A binder for this site on a Komagataella protein involved in rRNA processing faced a mixed chemical problem. The surface presented a strand with backbone groups available for hydrogen bonding, and beside it a helix on which nonpolar side chains lay among acidic ones. All structures and binding effects described here were computed, and none was measured.

Target sequence: MVLPEYQTSLLNKVDGSSTISIGEVKVICSVTGPIEAKPRQELPTQCAIEVNIRPEVGVGSTREKNMEDKLRVVLNGTINKFQYPRQLIQVHLHIISKSQATENNLKDLHACINGAYLALIDANISLLSSFLSTYAVINDDRLIFNPTSEQIQSSISHHLVCFDIKSGRADELLFVDSVGEFTEGELMTVLDQSIEEIESMNKIVRKTITEKVSRDYIWKY

Starting binder sequence: MNKDIIKLLRNNPDVKSAWEFLESLDDGDEIYRPIFIPIPRPNRYLAFELDGKIVNGKMKVDMLVIYLVDKDGKEISIFSKEEEEQ

Here is the predicted structure of the unmutated complex.
């Protein structure tokens, strides 16, 4: 019996990985690279970034394509692309269990963003900055971070906020995705309080990275 | 710098006008184009995309997306592409 090692190496090898659970949402992320870019992807002075998000069941749809585009924007701003000219970094996510509390993809995307960060760190990919996102809802004029499924179901708006992190501080705003009923003032409150939430979350994440790769326990809600 | 970015969004006249226009709508939809806001970093912009409508006399935001672009990526809104095809 001969199993050619070369035929399975691409499927069986990743350079970094992570698992995140946030309530019922569970996501696995794998990072491969840097590897040689395909001719059609090749960029002469930087790396190409490939993002693939697979749904819980079946094949990717417009929902996953939308999340891929959003995650790619975050990665384009945070991966040190000029360190990897003519190369490719592949970020693959599998949504094992999606949010059932709402039709929007914000909680799922939040798990994907933070999962990608952990997997990139595990792969030793050079980043210009750390990054983390938060997910919050507004219910009865209250802003609730890390909401329960019941709080999500009764909420009037949903907010995802991502900042980069430099020297333990949230620094640049990388991404916002909001939907529902809210005012400009409420949005600004979301942004202000997300800074504090991200900095608090970063302390927990750094401690977990130092101790072990079993990150599932810090994201359970 | 994070508080400075929030002040920028709060005080940017194009963002303020977009929000005021959306709040002034009666029962009808209005599509906002991307607004690119230079930030105090070389070759960095915030893209701001806001789309909403009036439903039952209340404003509902269908999409608000804010994201950071550098000079190589500021040319195309990737989240409001459907609106550009009409």
């Amino acid at each position: 019996m001969v199993l050619p090692e070369y035929q399975t190496s691409l499927l069986n090898k990743v350079d970094g990985s992570s698992t995140i659970s946030i309530g019922e949402v569970k996501v696995i992320c794998s990072v491969t690279g840097p590897i040689e870019a395909k001719p059609r992807q090749e960029l002469p002075t930087q790396c190409a970034i490939e993002v693939n998000i697979r749904p819980e069941v079946g094949v990717g749809s417009t929902r996953e394509k939308n999340m891929e585009d959003k995650l790619r924007v975050v990665l384009n701003g945070t991966i040190n692309k000029f360190q990897y000219p003519r190369q490719l970094i592949q970020v693959h996510l599998h949504i094992i269990s999606k949010s059932q509390a709402t039709e929007n993809n914000l909680k799922d995307l939040h798990a994907c963003i933070n999962g990608a960060y952990l997997a990139l760190i595990d792969a030793n990919i050079s980043l210009l900055s750390s990054f983390l996102s938060t997910y919050a809802v507004i219910n009865d004029d209250r802003l609730i971070f890390n909401p329960t499924s019941e709080q999500i179901q009764s909420s009037i708006s949903h907010h995802l906020v991502c900042f980069d992190i430099k020297s333990g501080r949230a620094d640049e705003l990388l991404f916002v995705d909001s939907v529902g009923e809210f005012t400009e003032g409420e949005l600004m409150t979301v942004l202000d309080q997300s800074i504090e939430e991200i900095e608090s979350m970063n302390k927990i994440v750094r401690k977990t990275i130092t101790e072990k790769v079993s990150r599932d326990y810090i994201w359970k809600y | 710098m994070n508080k400075d970015i929030i002040k920028l969004l709060r005080n940017n006249p194009d963002v303020k006008s977009a929000w005021e226009f959306l709040e002034s709508l009666d029962d009808g939809d209005e599509i906002y184009r991307p607004i690119f806001i230079p930030i105090p970093r070389p070759n960095r912009y915030l893209a701001f995309e806001l789309d909403g409508k009036i439903v039952n006399g209340k404003m509902k935001v269908d999409m608000l997306v804010i994201y950071l672009v550098d000079k190589d990526g500021k040319e195309i809104s990737i989240f409001s592409k459907e609106e550009e095809e009409q």

In the starting model, the binder's third strand paired with target residues L174 to G180, while its first two helices met the target helix and neighboring residues.

## Variant 1: positions 19 and 64

Mutating the binder from W to K at position 19 and L to Y at position 64 was strongly disfavored by the calculation. W19, in the second helix, had rested against target F182, T183, E184 and L187, and L64, in the third strand, shared F182 and L187. The variant could not be placed reliably. Disruption of this largely nonpolar cluster was a plausible cause, though neither mutation could be singled out. The starting design was retained.

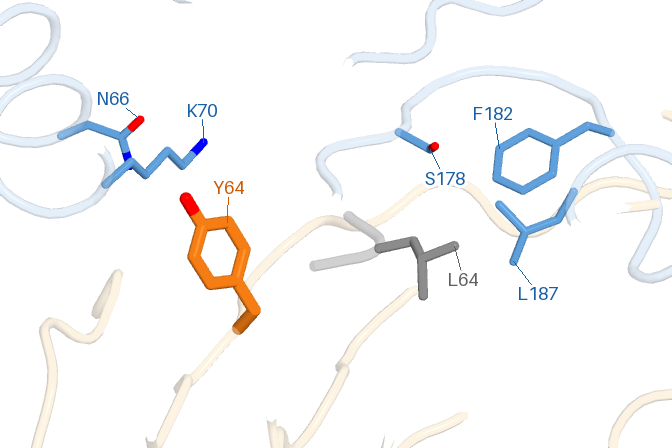
L to Y at position 64, overlaid on the earlier pose near target S178, F182 and L187, with the old side chain gray, the new one orange and target residues blue. Here and below, any dashes link polar atoms that lie close in one sampled model; the description keeps to bonds found in a majority of the models.

## Variant 2: position 3

With K to R at position 3, predicted affinity rose sharply. The lysine, in the first helix, had formed a salt bridge with target D192. Arginine kept it, added another to E196 and lay against I195. Its broad guanidinium group probably spanned the acidic residues well enough to outweigh the like charge of nearby target R169. This became the best design so far.

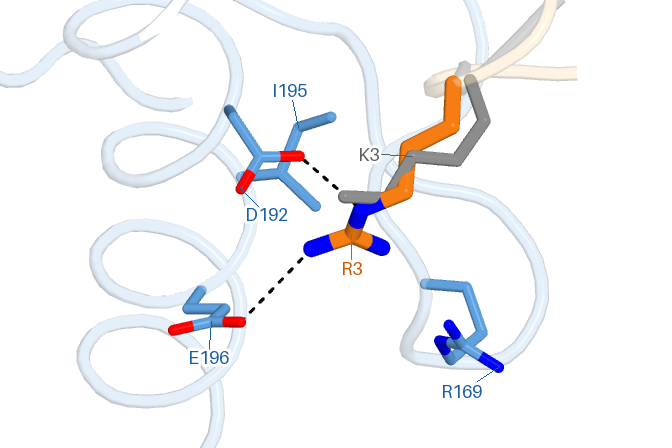
K to R at position 3, with target R169, D192, I195 and E196.

## Variant 3: position 61

V to N at position 61 came out far behind in the prediction and was discarded. In the third strand, valine had made a backbone hydrogen bond with target G180 and leaned on F182. Asparagine held no lasting contact, and binder R3 lost target I195 and E196. A polar amide apparently suited the aromatic neighbor poorly, loosening this end of the strand.

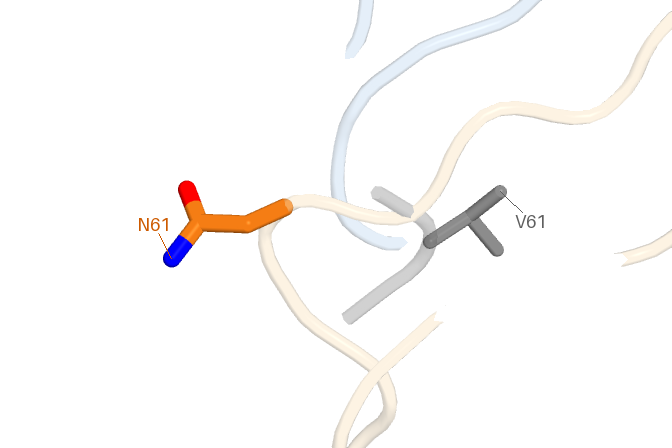
V to N at position 61, with the old binder overlaid on the new pose and no target residue near enough to draw.

## Variant 4: position 68

L to I at position 68 left predicted affinity about the same. The third-strand leucine had shared a backbone hydrogen bond with target L174, whereas isoleucine only grazed V73, L173 and L174. In the first helix, binder N2 lost contacts while R10 gained a salt bridge to target D192, so gains and losses may have cancelled. Leucine was kept.

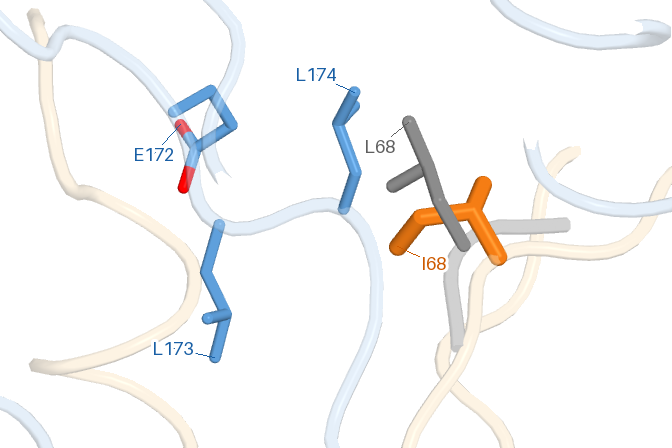
L to I at position 68, with target E172, L173 and L174.

## Variant 5: positions 2 and 60

The variant carrying N to A at position 2 and K to I at position 60 was predicted to bind more tightly. At the start of the first helix, alanine gave up asparagine's hydrogen bond to the backbone of target A170, but nestled among F163, A170, D171 and I195 and bonded backbone to backbone with D171. In the third strand, isoleucine stayed against target E181 without lysine's salt bridge. Binder I6 also reached target I195, suggesting a more closely seated helix, although the gain could not be assigned to either mutation. Both entered the best design so far.

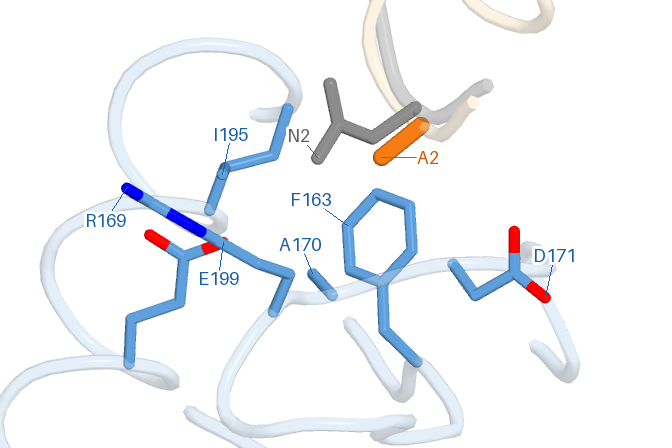
N to A at position 2, with target F163, A170, D171 and I195.

## Variant 6: positions 64 and 68

Predicted affinity fell steeply with L to Y at position 64 and L to I at position 68, and neither was kept. Tyrosine still met target L187 but lost leucine's contact with F182 and its backbone hydrogen bond to S178. Isoleucine slipped off target L174. Because the latter mutation had been tolerated alone in an earlier design, tyrosine was the likelier cause, perhaps being too bulky for the strands to pair there.

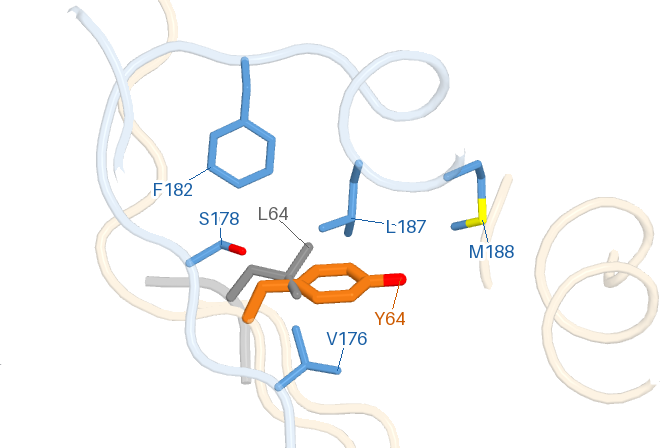
L to Y at position 64, with target V176, S178, F182, L187 and M188.

## Variant 7: positions 23 and 58

E to R at position 23 with K to R at position 58 came out level in the prediction. Position 23, in the second helix, had no stable target contact with either charge. At third-strand position 58, arginine lay against target E181 as lysine had, and added a salt bridge to it. The pair was not adopted.

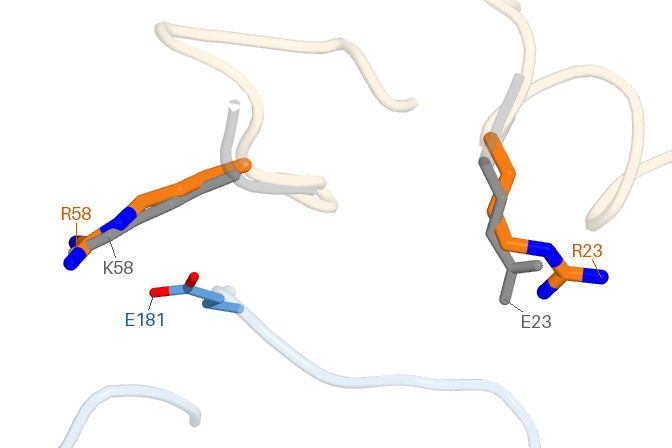
K to R at position 58 and E to R at position 23, with target E181.

## Variant 8: position 58

Alone, K to R at position 58 was predicted to be harmless but brought no advantage, so lysine remained. The salt bridge to target E181 appeared again. On a loop, such a pairing may barely repay the cost of displacing water from the charges.

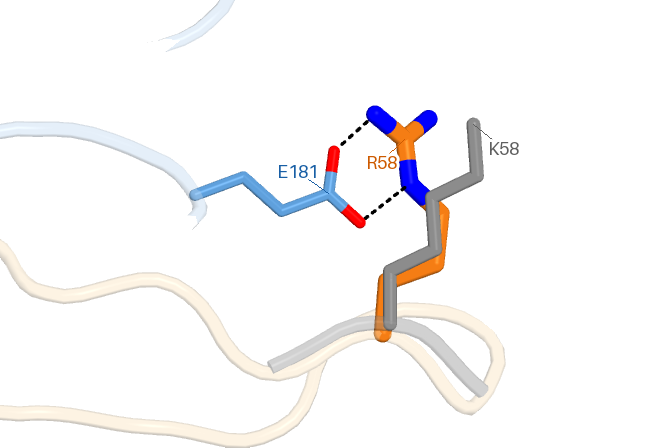
K to R at position 58, beside target E181.

## Variant 9: positions 36 and 62

The calculation was indifferent to F to L at position 36 with D to P at position 62. Position 36, in the first strand, engaged the target in neither form, and proline in the third strand merely brushed target V179, as aspartate had. Proline lacks a backbone amide hydrogen, but no bond to the target had relied on this one. Neither mutation was carried forward.

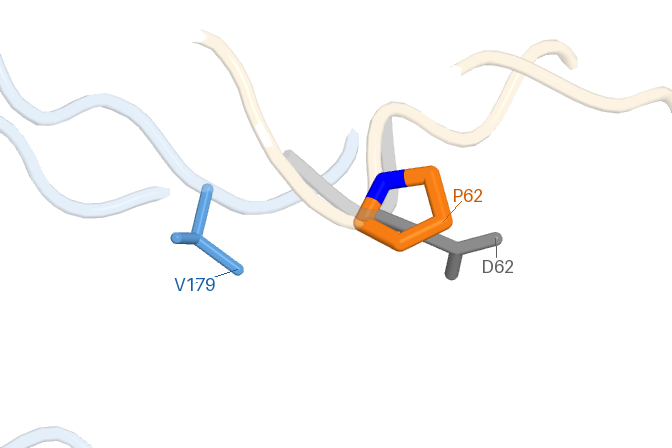
D to P at position 62, beside target V179.

## Variant 10: positions 58 and 59

K to R at position 58 with M to N at position 59 made little difference to predicted binding and was set aside. Arginine again bridged to target E181, while its strand neighbor traded methionine's contact with T183 for glancing ones with G180, E181 and F182. Binder R41 also lost its salt bridge to target D171. These exchanges seemed either minor or mutually offsetting.

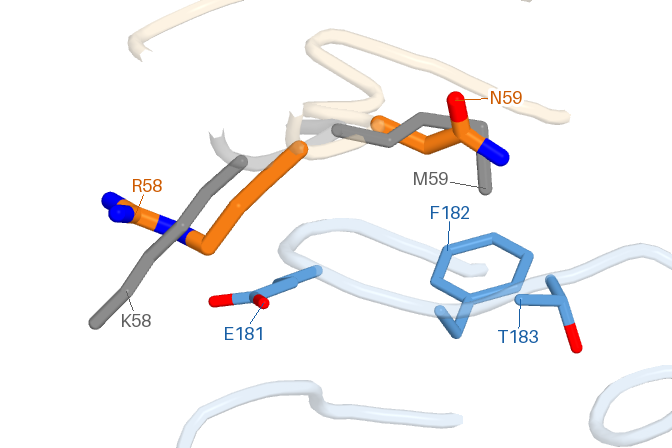
M to N at position 59 and K to R at position 58, with target E181, F182 and T183.

## Variant 11: positions 37 and 58

Predicted affinity held steady after I to V at position 37 and K to R at position 58. Shortening the first-strand side chain removed no stable target contact, and arginine's bridge to target E181 once more brought no evident benefit. The best design so far stood.

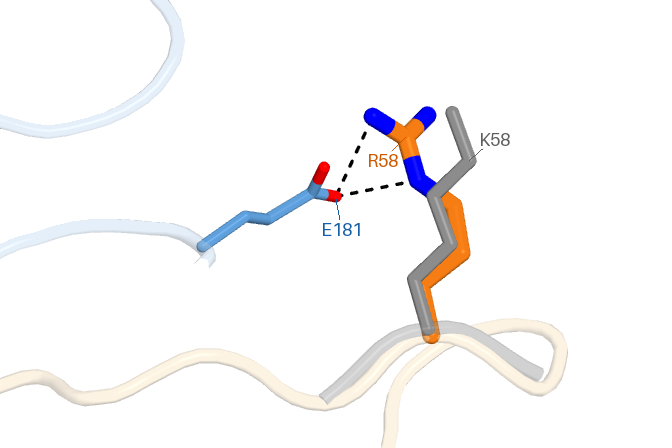
K to R at position 58, with target E181.

## Variant 12: positions 62 and 77

D to N at position 62 with S to P at position 77 was neither favored nor disfavored by the calculation. Asparagine skimmed target V179 like its predecessor, and the loop proline came just within reach of V73. Elsewhere, new hydrogen bonds, including one between the backbones of binder L68 and target L174, may have balanced the loss of binder L9's contact with target M188. Both mutations were dropped.

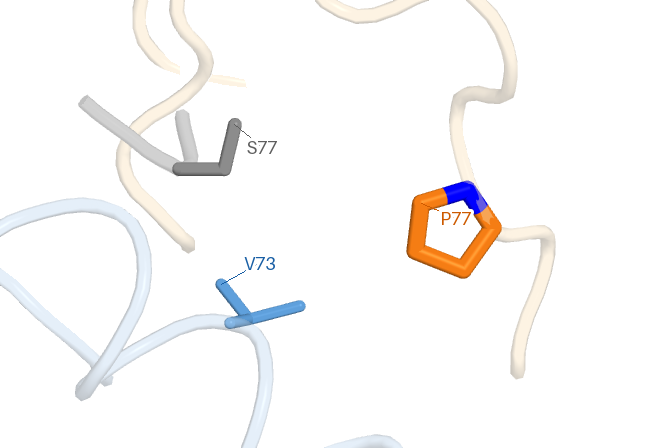
S to P at position 77 near target V73, with the old binder overlaid on the new pose.

## Variant 13: positions 9 and 64

With L to K at position 9 and L to R at position 64, the binder was predicted to bind far more weakly. L9, in the first helix, had covered target M188, and L64 had met F182 and L187. No dependable arrangement of the complex emerged. Burying charges against these nonpolar residues was presumably costly, though each mutation's share was unknown. Both leucines stayed.

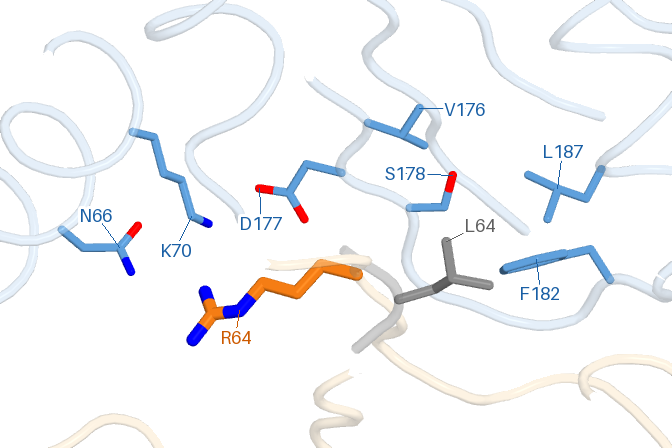
L to R at position 64, overlaid on the earlier pose near target S178, F182 and L187.

## Variant 14: positions 5 and 79

I to F at position 5 with F to V at position 79 roughly tied with the best design so far in the prediction and was not retained. The new first-helix ring kept target L173 and added E172, but binder I6 lost target I195, among other shifts that possibly offset the gain. Loop position 79 had no persistent contact before or after.

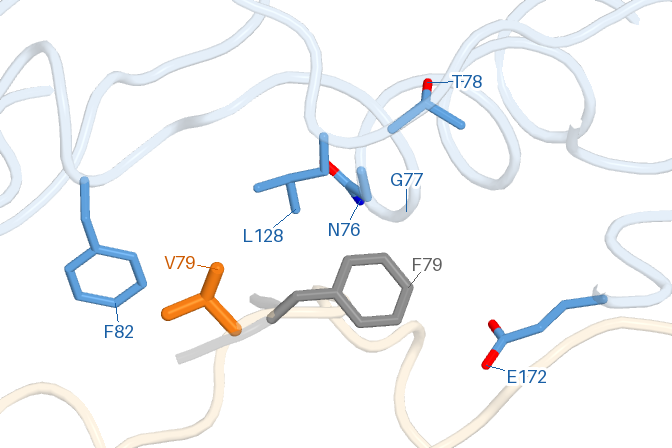
F to V at position 79, with target N76, G77, T78 and F82.

## Variant 15: position 78

I to D at position 78 was predicted to be neutral and was left out. The loop isoleucine had only grazed target N76, and aspartate made no regular contact, so there was probably little to lose. Binder R41 again gave up its bridge to target D171 without apparent cost.

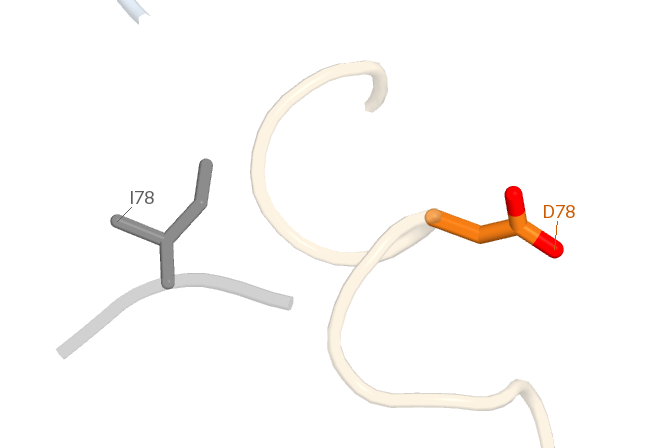
I to D at position 78, with the old binder overlaid on the new pose and no target residue near enough to draw.

## Variant 16: positions 66 and 75

Together, I to F at position 66 and E to F at position 75 were predicted to be very harmful and were rejected. In the third strand, F66 preserved isoleucine's contact and backbone hydrogen bond with target V176 and also reached L173 and L187. Loop residue 75 went from brushing target N76 to resting on V73, while binder M59 lost target T183. These contacts did not explain so large a fall, though crowding by either ring was possible.

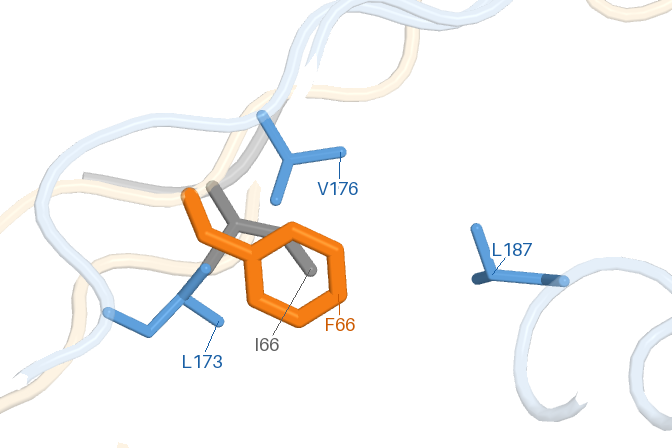
I to F at position 66, with target L173, V176 and L187.

## The resulting design

The best design overall was variant 5, which came out far ahead of the start in the prediction. It carried N to A at position 2, K to R at position 3 and K to I at position 60.

Final binder sequence: MARDIIKLLRNNPDVKSAWEFLESLDDGDEIYRPIFIPIPRPNRYLAFELDGKIVNGKMIVDMLVIYLVDKDGKEISIFSKEEEEQ

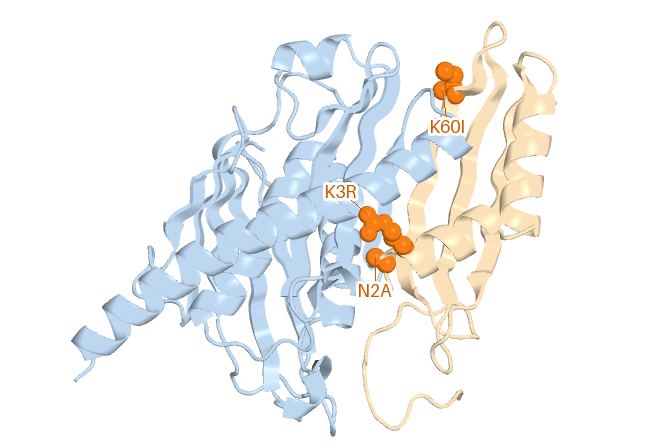
The whole final complex, with the target pale blue, the binder pale orange and side chains that differ from the start as orange spheres.

The predictions favored a binder whose V61, L64 and I66 paired through their backbones with target G180, S178 and V176. Their moderately sized aliphatic side chains, together with binder W19, covered target V176, F182 and L187. Along the first helix, nonpolar I5, I6 and L9 met target L173, L191 and M188. The clearest gain came from arginine at position 3, bridging target D192 and E196, while alanine at 2 and isoleucine at 60 were favored as a pair. An added salt bridge to target E181 and mutations at the margins offered little.

The calculation argued against asparagine at position 61 and, on evidence from paired mutations only, against lysine at 9 or 19, tyrosine or arginine at 64, and phenylalanine at both 66 and 75. It preferred an intact strand pairing and a snug nonpolar core, with positive charge placed against the acidic residues of the target helix.